Changing a minibinder against a bacterial SCP2 sterol-binding domain

The binder covered a surface made of two helical stretches of the target and the strand and loops between them. There, methionine and leucine side chains lay among lysines and exposed backbone. The target was a bacterial SCP2 sterol-binding domain-containing protein, and the binder was a minibinder of 82 residues.

Target sequence: MPFYTSPTQFYDCLGELFGRISAEGDASLKSLTDSKLVFRFQCLDPAAEITINGRTTPAQHHFGPVNLPPTLDITLPADTLHHIMLGELGIMKALGSGKLKIKGPMLKAKALGDLFGRSQALYPQVLREKGLL

Starting binder sequence: MDDLEFLRDQAHYYGSSPEVAEAARDVVEQMVEALRSGSSFDALVAFLERALDLPERLDPRSREIFERAIQRFVKILRRRAQ

Modelled complex:
Amino acid sequence: MPFYTSPTQFYDCLGELFGRISAEGDASLKSLTDSKLVFRFQCLDPAAEITINGRTTPAQHHFGPVNLPPTLDITLPADTLHHIMLGELGIMKALGSGKLKIKGPMLKAKALGDLFGRSQALYPQVLREKGLL
Amino acid sequence: MDDLEFLRDQAHYYGSSPEVAEAARDVVEQMVEALRSGSSFDALVAFLERALDLPERLDPRSREIFERAIQRFVKILRRRAQ
């Protein structure tokens, strides 16, 4: 059973999370902004598209389709991304188990480490405040 | 060429400094041994996670070779996970 019932719900949760991460200052996402990479998450169940742009300082995010070619294009269920953002599942374990696919230089996903680390610290509280935990 | 032989062949071609090239070969050889000896899925994932730190230290040509080895390793993991 999917955790999120709509892409709007998923975007609302992630938007609050990314806003809190952004409020911590630019240095909190240094691995991402140093990389100058663009990551696209193409989610299923619900269908959602999230773009993380490391080419800007501060890093930016976009929900839905954007005209910004990704360096890494990651396809996964929304629930898989949810578990990764909570720190419950490692991205390499998800990759190796077939829960996600990466198009592009897969080892550069290391640049997402700061983002996932900040998400793990903050996302449980975001979800609790929205009544989803 | 079977998957383990392929991975070992790839390990011979790293051209970085001796220290970095040896580290890359060691990671690939440890992956091969873990696969042969029947290591747990979580142990195999741990090798993959160690591979994350190495590409930035490799010259561009060796990085490409290493990435191909890792892509083959991931395919093996997925086959075992099904």

The binder's third helix ran past target residues M92, K93, G96, S97, L107 and K110, while its fourth met L95 to G98, L100 and P105 to L107. Every structure and outcome here came from computation, with nothing measured in an assay. Each variant was made from the best design so far, called the template, and compared with it. All changes were in the binder.

Variant 1. E67D shortened a glutamate in helix 4 that rested against target P105 and hydrogen-bonded to the backbone of M106. Once it was introduced, the binder was predicted to be neither tighter nor weaker, and the template stayed. D67 only grazed P105 and L107, without the hydrogen bond. The negative charge, which aspartate preserved, may have mattered more than the exact contacts.

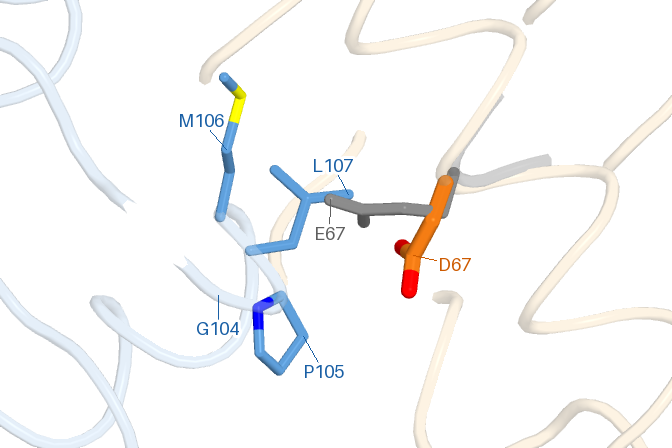
E67D near target G104, P105, M106 and L107, with the old side chain gray, the new one orange and the target's residues blue. Throughout, dashed lines are the polar contacts of just the one model drawn; the text follows the consensus of the predictions, so the two can differ.

Variant 2. F41E and E56K were made together in helix 3. F41 lay against target G96 and S97, while E56 had no lasting contact. With this pair, predicted binding got much worse, and both were dropped. The variant could not be placed reliably on the target. Replacing an aromatic ring with a charge may have spoiled a close fit, and a new lysine may have been repelled by the target's own, but the two effects could not be separated.

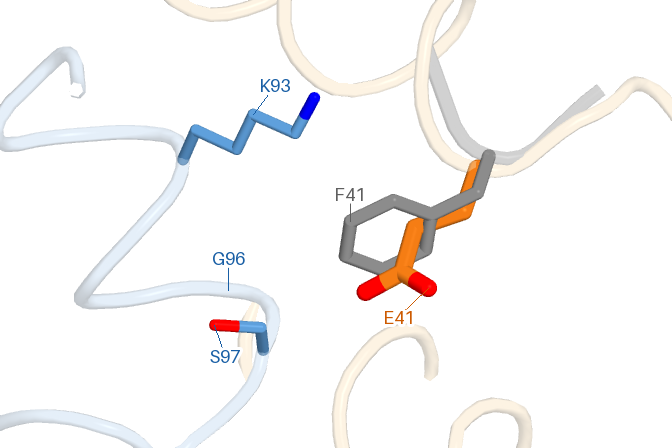
F41E near target K93, G96 and S97, with the variant laid onto the earlier design's pose.

Variant 3. L48I and R78K each substituted a similar residue. L48 touched target M92. R78 hydrogen-bonded to the backbone of L95 and L100, lay against G98, and bonded to G96 through its own backbone. The binder bearing both was predicted to engage the target far less tightly than the template did, and was discarded. No dependable binding arrangement emerged. Lysine cannot reproduce arginine's spread of hydrogen-bond donors, and isoleucine branches closer to the backbone than leucine, so either could have been responsible.

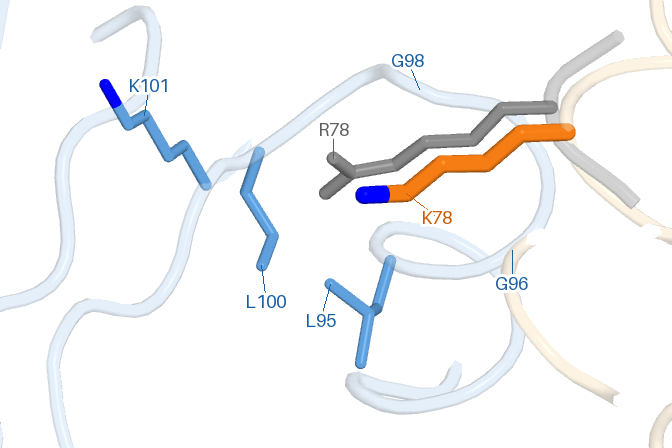
R78K beside target L95, G96, G98, L100 and K101.

Variant 4. D42N removed the charge from a helix 3 aspartate that formed a salt bridge with target K93. In this variant, predicted recognition of the target was poorer, so D42 stayed. N42 still reached K93, but through a hydrogen bond. Since the two side chains are nearly the same size, the lost charge pairing was the likely cost.

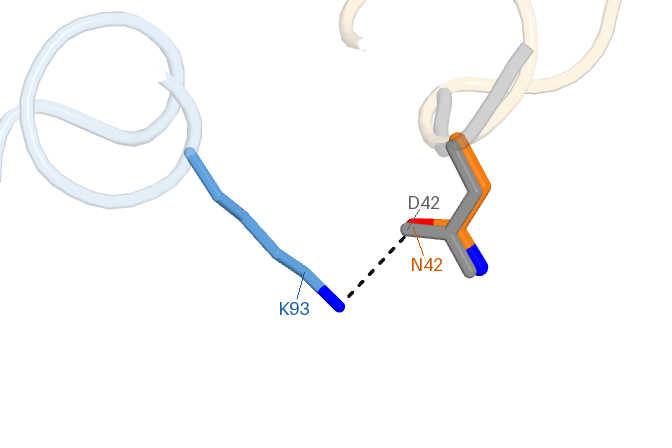
D42N beside target K93.

Variant 5. Q71H replaced a helix 4 glutamine that leaned on target M106. With histidine there, the binder became neither tighter nor weaker in the prediction, and the change was not kept. H71 touched the same methionine, suggesting that either polar side chain could supply this contact.

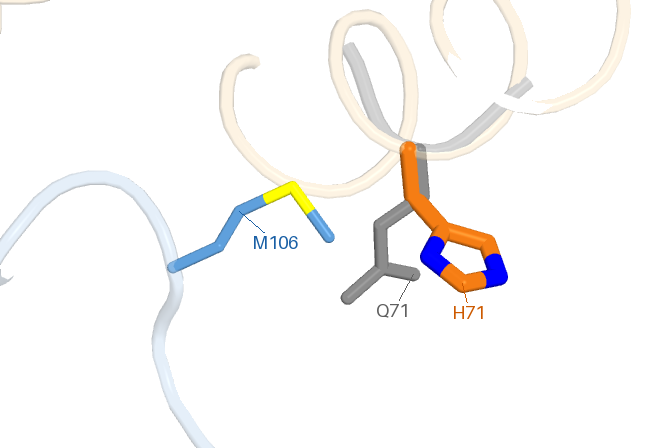
Q71H beside target M106.

Variant 6. R63F replaced a helix 4 arginine that had no consistent contact with the target. Predicted binding got better, and this variant became the template. F63 settled against target P105, L107 and K108, and binder E67 gained a contact with L107. The ring probably helped by covering nonpolar surface, which can include the hydrocarbon stem of a lysine. Removing a positive charge near K108 may also have contributed.

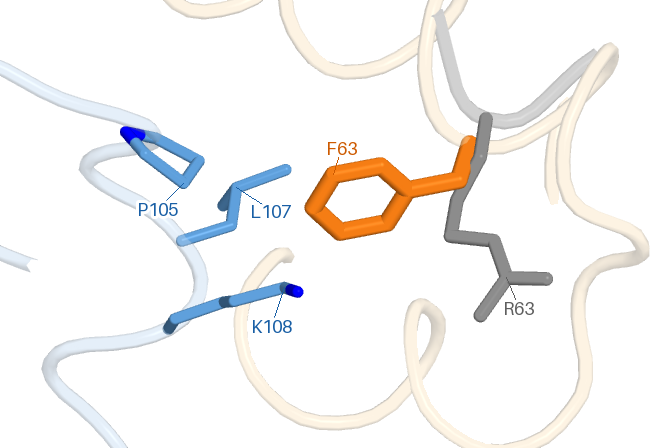
R63F with target P105, L107 and K108.

Variant 7. E67R reversed the charge of the glutamate, which in this template touched target P105 and L107 and hydrogen-bonded to the backbone of M106 and L107. The binder bearing it was expected to hold the target far less tightly than the template did, and was set aside. Its position on the target was left uncertain. A long, positive side chain probably suited neither the backbone NH groups, which need an acceptor, nor the lysine-rich surroundings.

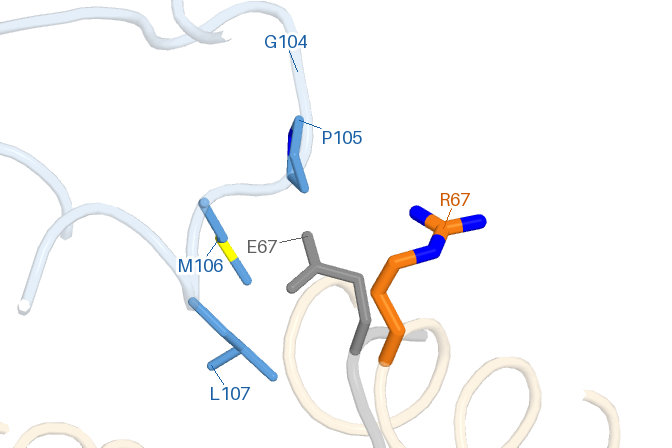
E67R near target G104, P105, M106 and L107.

Variant 8. A81L enlarged an alanine at the end of helix 4 that touched target S97. Computed recognition of the target was intact but no better, so alanine remained. L81 also touched S97, while the backbone hydrogen bond between binder R78 and target G96 disappeared. The extra bulk apparently found little to cover at this edge of the site.

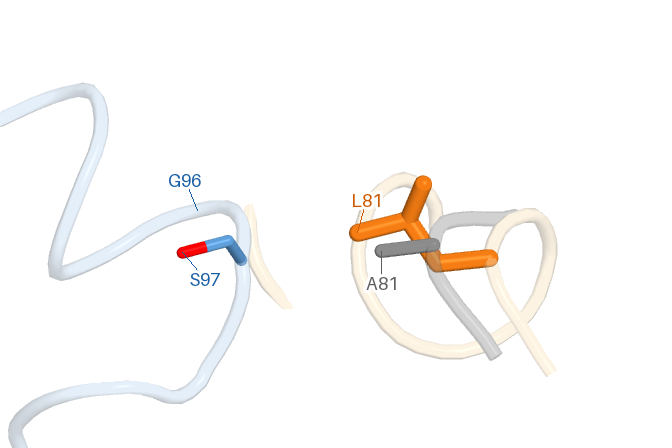
A81L beside target G96 and S97.

Variant 9. D42W and Q71M altered the aspartate paired with target K93 and the glutamine resting on target M106. Once both were introduced, the binder was predicted to be much weaker, and neither was retained. The modelled complex was too uncertain to show contacts. Loss of the salt bridge was a plausible cause, given D42N, though this variant could not apportion the effect.

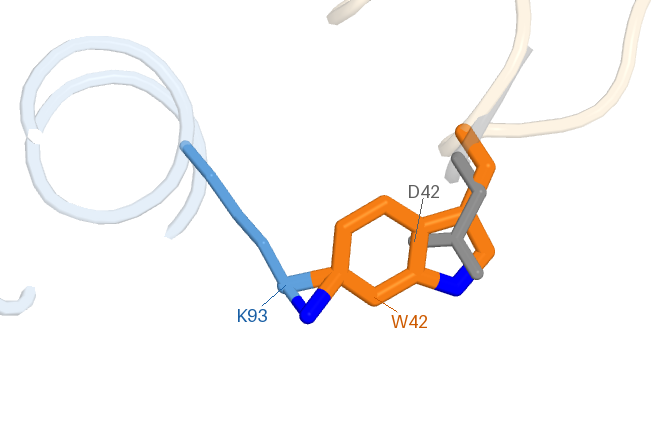
D42W near target K93.

Variant 10. A81R put a long, charged side chain in place of the alanine next to target S97. Predicted binding stayed about where it was, and so did the template. R81 merely brushed S97, and the backbone bond from binder R78 to target G96 was again lost. With alanine, leucine and arginine faring alike, this position seemed to contribute little.

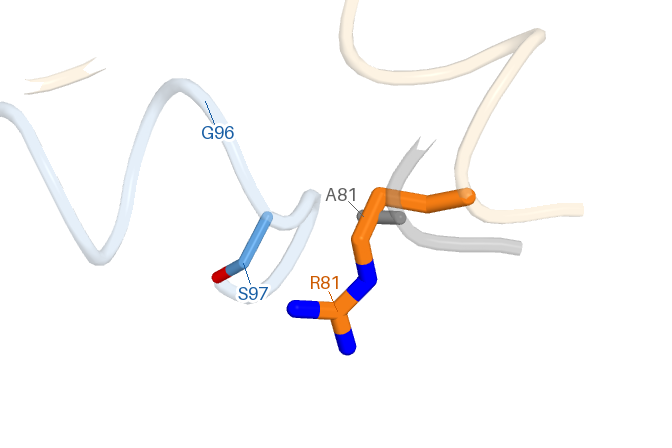
A81R beside target G96 and S97.

Variant 11. V45A trimmed a helix 3 valine that lay against target K93. The binder bearing it was predicted to engage the target less tightly than the template did, so valine stayed. A45 still touched K93, and binder E49 gained a contact with target G90 and hydrogen bonds to the backbone of M92 and K93. These added contacts did not explain the decline, but the smaller side chain may have filled the space beside K93 less well.

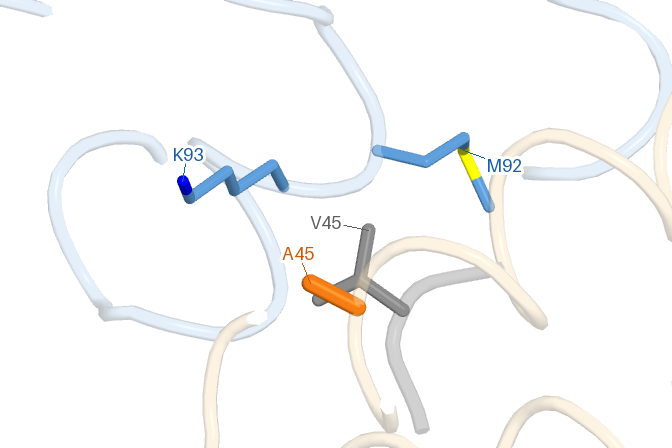
V45A beside target M92 and K93.

Variant 12. E67Q neutralized the glutamate that touched target P105 and L107 and bonded to the backbone of M106 and L107. Modelled recognition of the target was poorer, and the change was dropped. Q67 kept all of those contacts, so they could not account for the difference. With aspartate tolerated in the starting design and arginine very costly, the likeliest reading was that this position needed a negative charge.

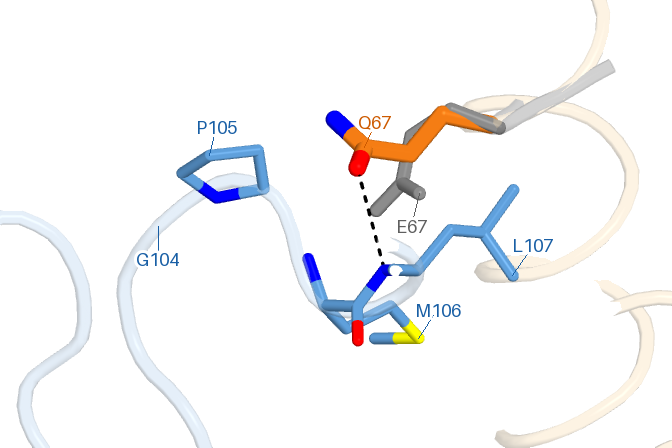
E67Q near target G104, P105, M106 and L107.

Variant 13. D42W, this time alone, replaced the salt-bridge partner of target K93. With the tryptophan in place, the binder became far weaker in the prediction, and the template stood. W42 made no stable contact with the target. It may have cost more than asparagine because it lost the hydrogen bond as well as the charge. This change was enough to account for variant 9, leaving the effect of Q71M unknown.

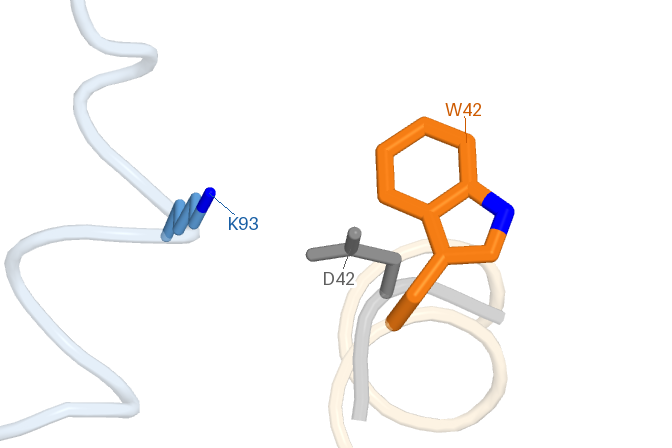
D42W, as a single change, near target K93.

Variant 14. D42N was combined with V74H, altering both the partner of target K93 and a helix 4 valine that rested on target L95. Predicted binding got much worse, and the pair was discarded. No trustworthy placement on the target was found. D42N alone had cost less in the starting design, hinting that a larger, polar histidine fitted poorly against the leucine, although V74H was not tried separately.

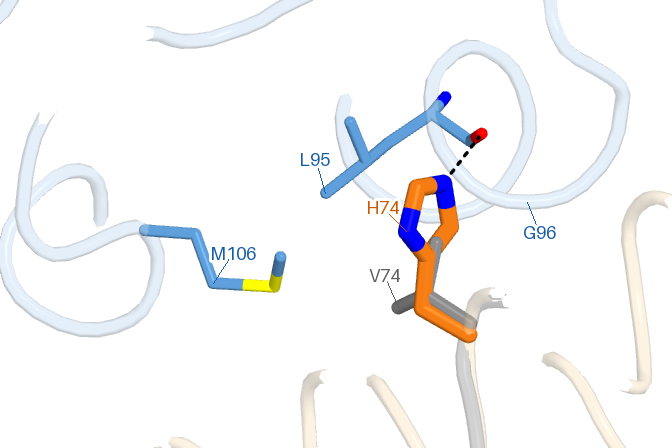
V74H near target L95, G96 and M106.

Variant 15. L52F and L77M changed a leucine in each contacting helix. L52 touched target M92, L107 and K110, and L77 touched G96. The binder bearing both was predicted to engage the target more tightly than the template did, and took its place. F52 lay against M92, M106 and L107, while M77 still met G96. The backbones of binder F52 and L54 bonded to K110, and binder V45 and V74 gained contacts with M92 and M106, respectively. Meanwhile, binder D53 lost its salt bridge with K110, P55 lost L107 and F63 lost P105. The larger ring may have filled the hydrophobic patch better, but neither change could be credited alone.

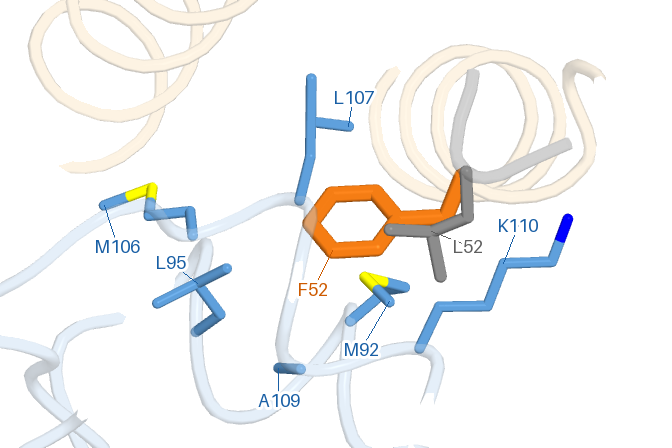
L52F among target M92, L95, M106, L107, A109 and K110.

Variant 16. H12G removed a loop histidine that had no regular contact with the target. Predicted recognition was essentially unchanged, and glycine was not adopted. G12 made no contact either, as expected away from the interface. The backbone bond from binder L54 to target K110 vanished without evident cost, suggesting that it mattered little.

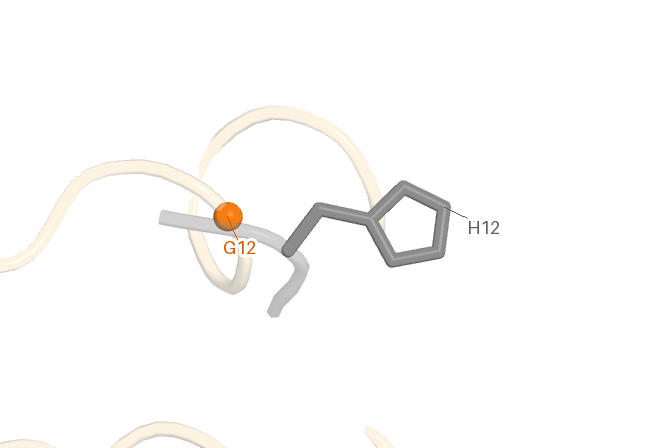
H12G, with no target residue close enough to be drawn.

Variant 17. P55A replaced a helix 3 proline that no longer kept in contact with the target. Once it was introduced, the binder was predicted to be tighter, and it became the template. A55 touched target L107. Binder D53 regained its salt bridge with K110, F63 returned to P105, and F52 lay against K110, while the backbone bonds from F52 and L54 to that lysine were lost. Proline constrains the backbone and cannot donate a helical hydrogen bond, so alanine may have let this segment settle more favorably.

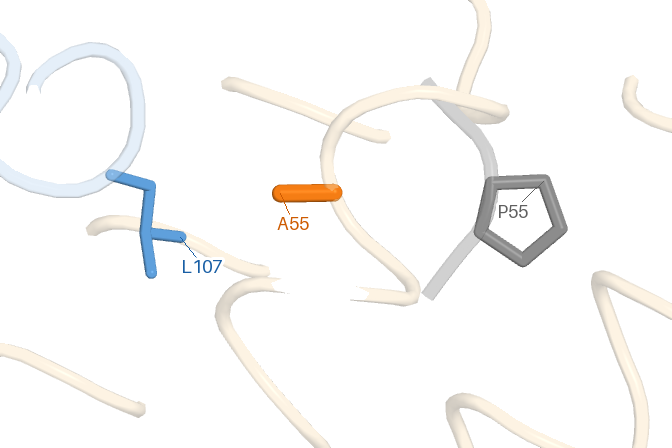
P55A beside target L107, with the old binder laid onto the new pose.

Variant 18. F52Y and E67L were made together. F52 sat among target M92, L95, M106, L107 and K110, while E67 touched P105 to L107 and bonded to the backbone of M106 and L107. Computed binding got far worse, and the template was kept. Y52 reached A109 and hydrogen-bonded to the backbone of A109 and K110, but left L95 and M106. L67 touched only P105 and L107, with no hydrogen bonds, and binder V74 also lost M106. Removing the charge at 67 probably hurt, as it seemed to with E67Q, but the tyrosine's share remained unknown.

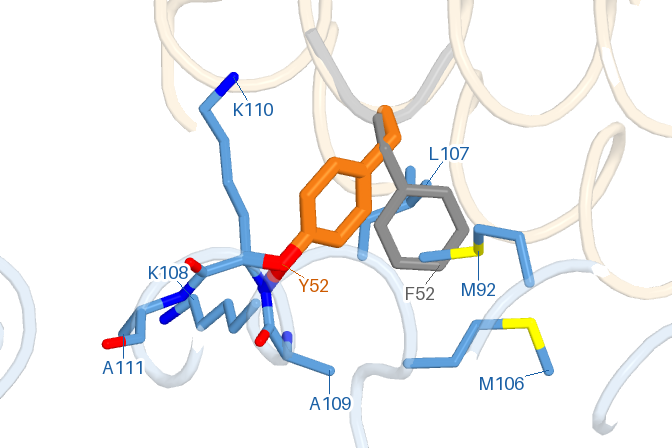
F52Y among target M92 and M106 to A111.

Variant 19. I70V shortened a helix 4 isoleucine that rested on target M106 and L107. The binder bearing it was predicted to engage the target about as tightly as the template did, so isoleucine remained. V70 reached the same residues, suggesting that a slightly smaller branched side chain was sufficient.

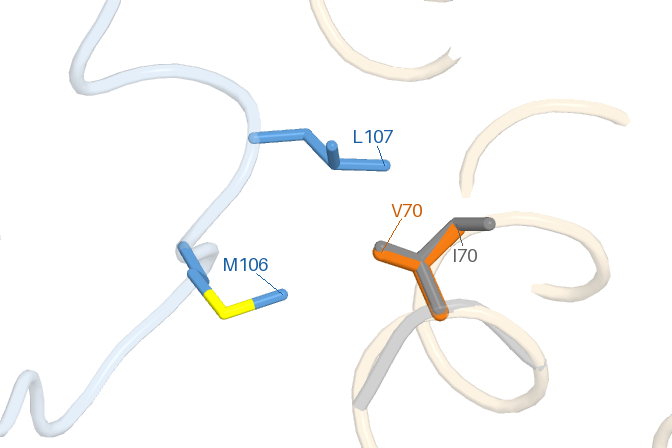
I70V beside target M106 and L107.

The best design overall was variant 17, carrying L52F, P55A, R63F and L77M. Its predicted binding was far better than that of the starting design, and its interface was modelled with confidence.

Final binder sequence: MDDLEFLRDQAHYYGSSPEVAEAARDVVEQMVEALRSGSSFDALVAFLERAFDLAERLDPRSFEIFERAIQRFVKIMRRRAQ

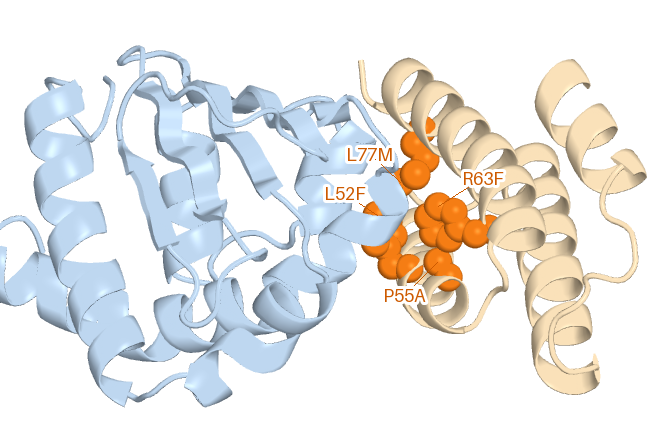
The whole final complex, with the target pale blue, the binder pale orange and the side chains that differ from the start as orange spheres.

The predictions favored a binder that covered the target's hydrophobic patch, around M92, L95, P105, M106 and L107, with nonpolar side chains. Phenylalanine suited binder position 63, and alanine was preferred to proline at 55. Phenylalanine at 52 lay at the center of the patch, though it was favored only in combination with M77. Valine did better than alanine at 45, and either isoleucine or valine served at 70.

Around that patch, the predictions favored negative charge: aspartate at 42 to pair with target K93, and an acidic residue at 67 by the backbone of M106 and L107. Neutralizing either was costly, and tryptophan at 42 or arginine at 67 was much more so. Binder F41, L48, V74 and R78, the last bonded to the target's backbone at L95 and L100, also seemed best preserved, although they were changed only in pairs, as was E56. Position 71 accepted histidine, and the substitutions at 81 and 12 offered no predicted gain.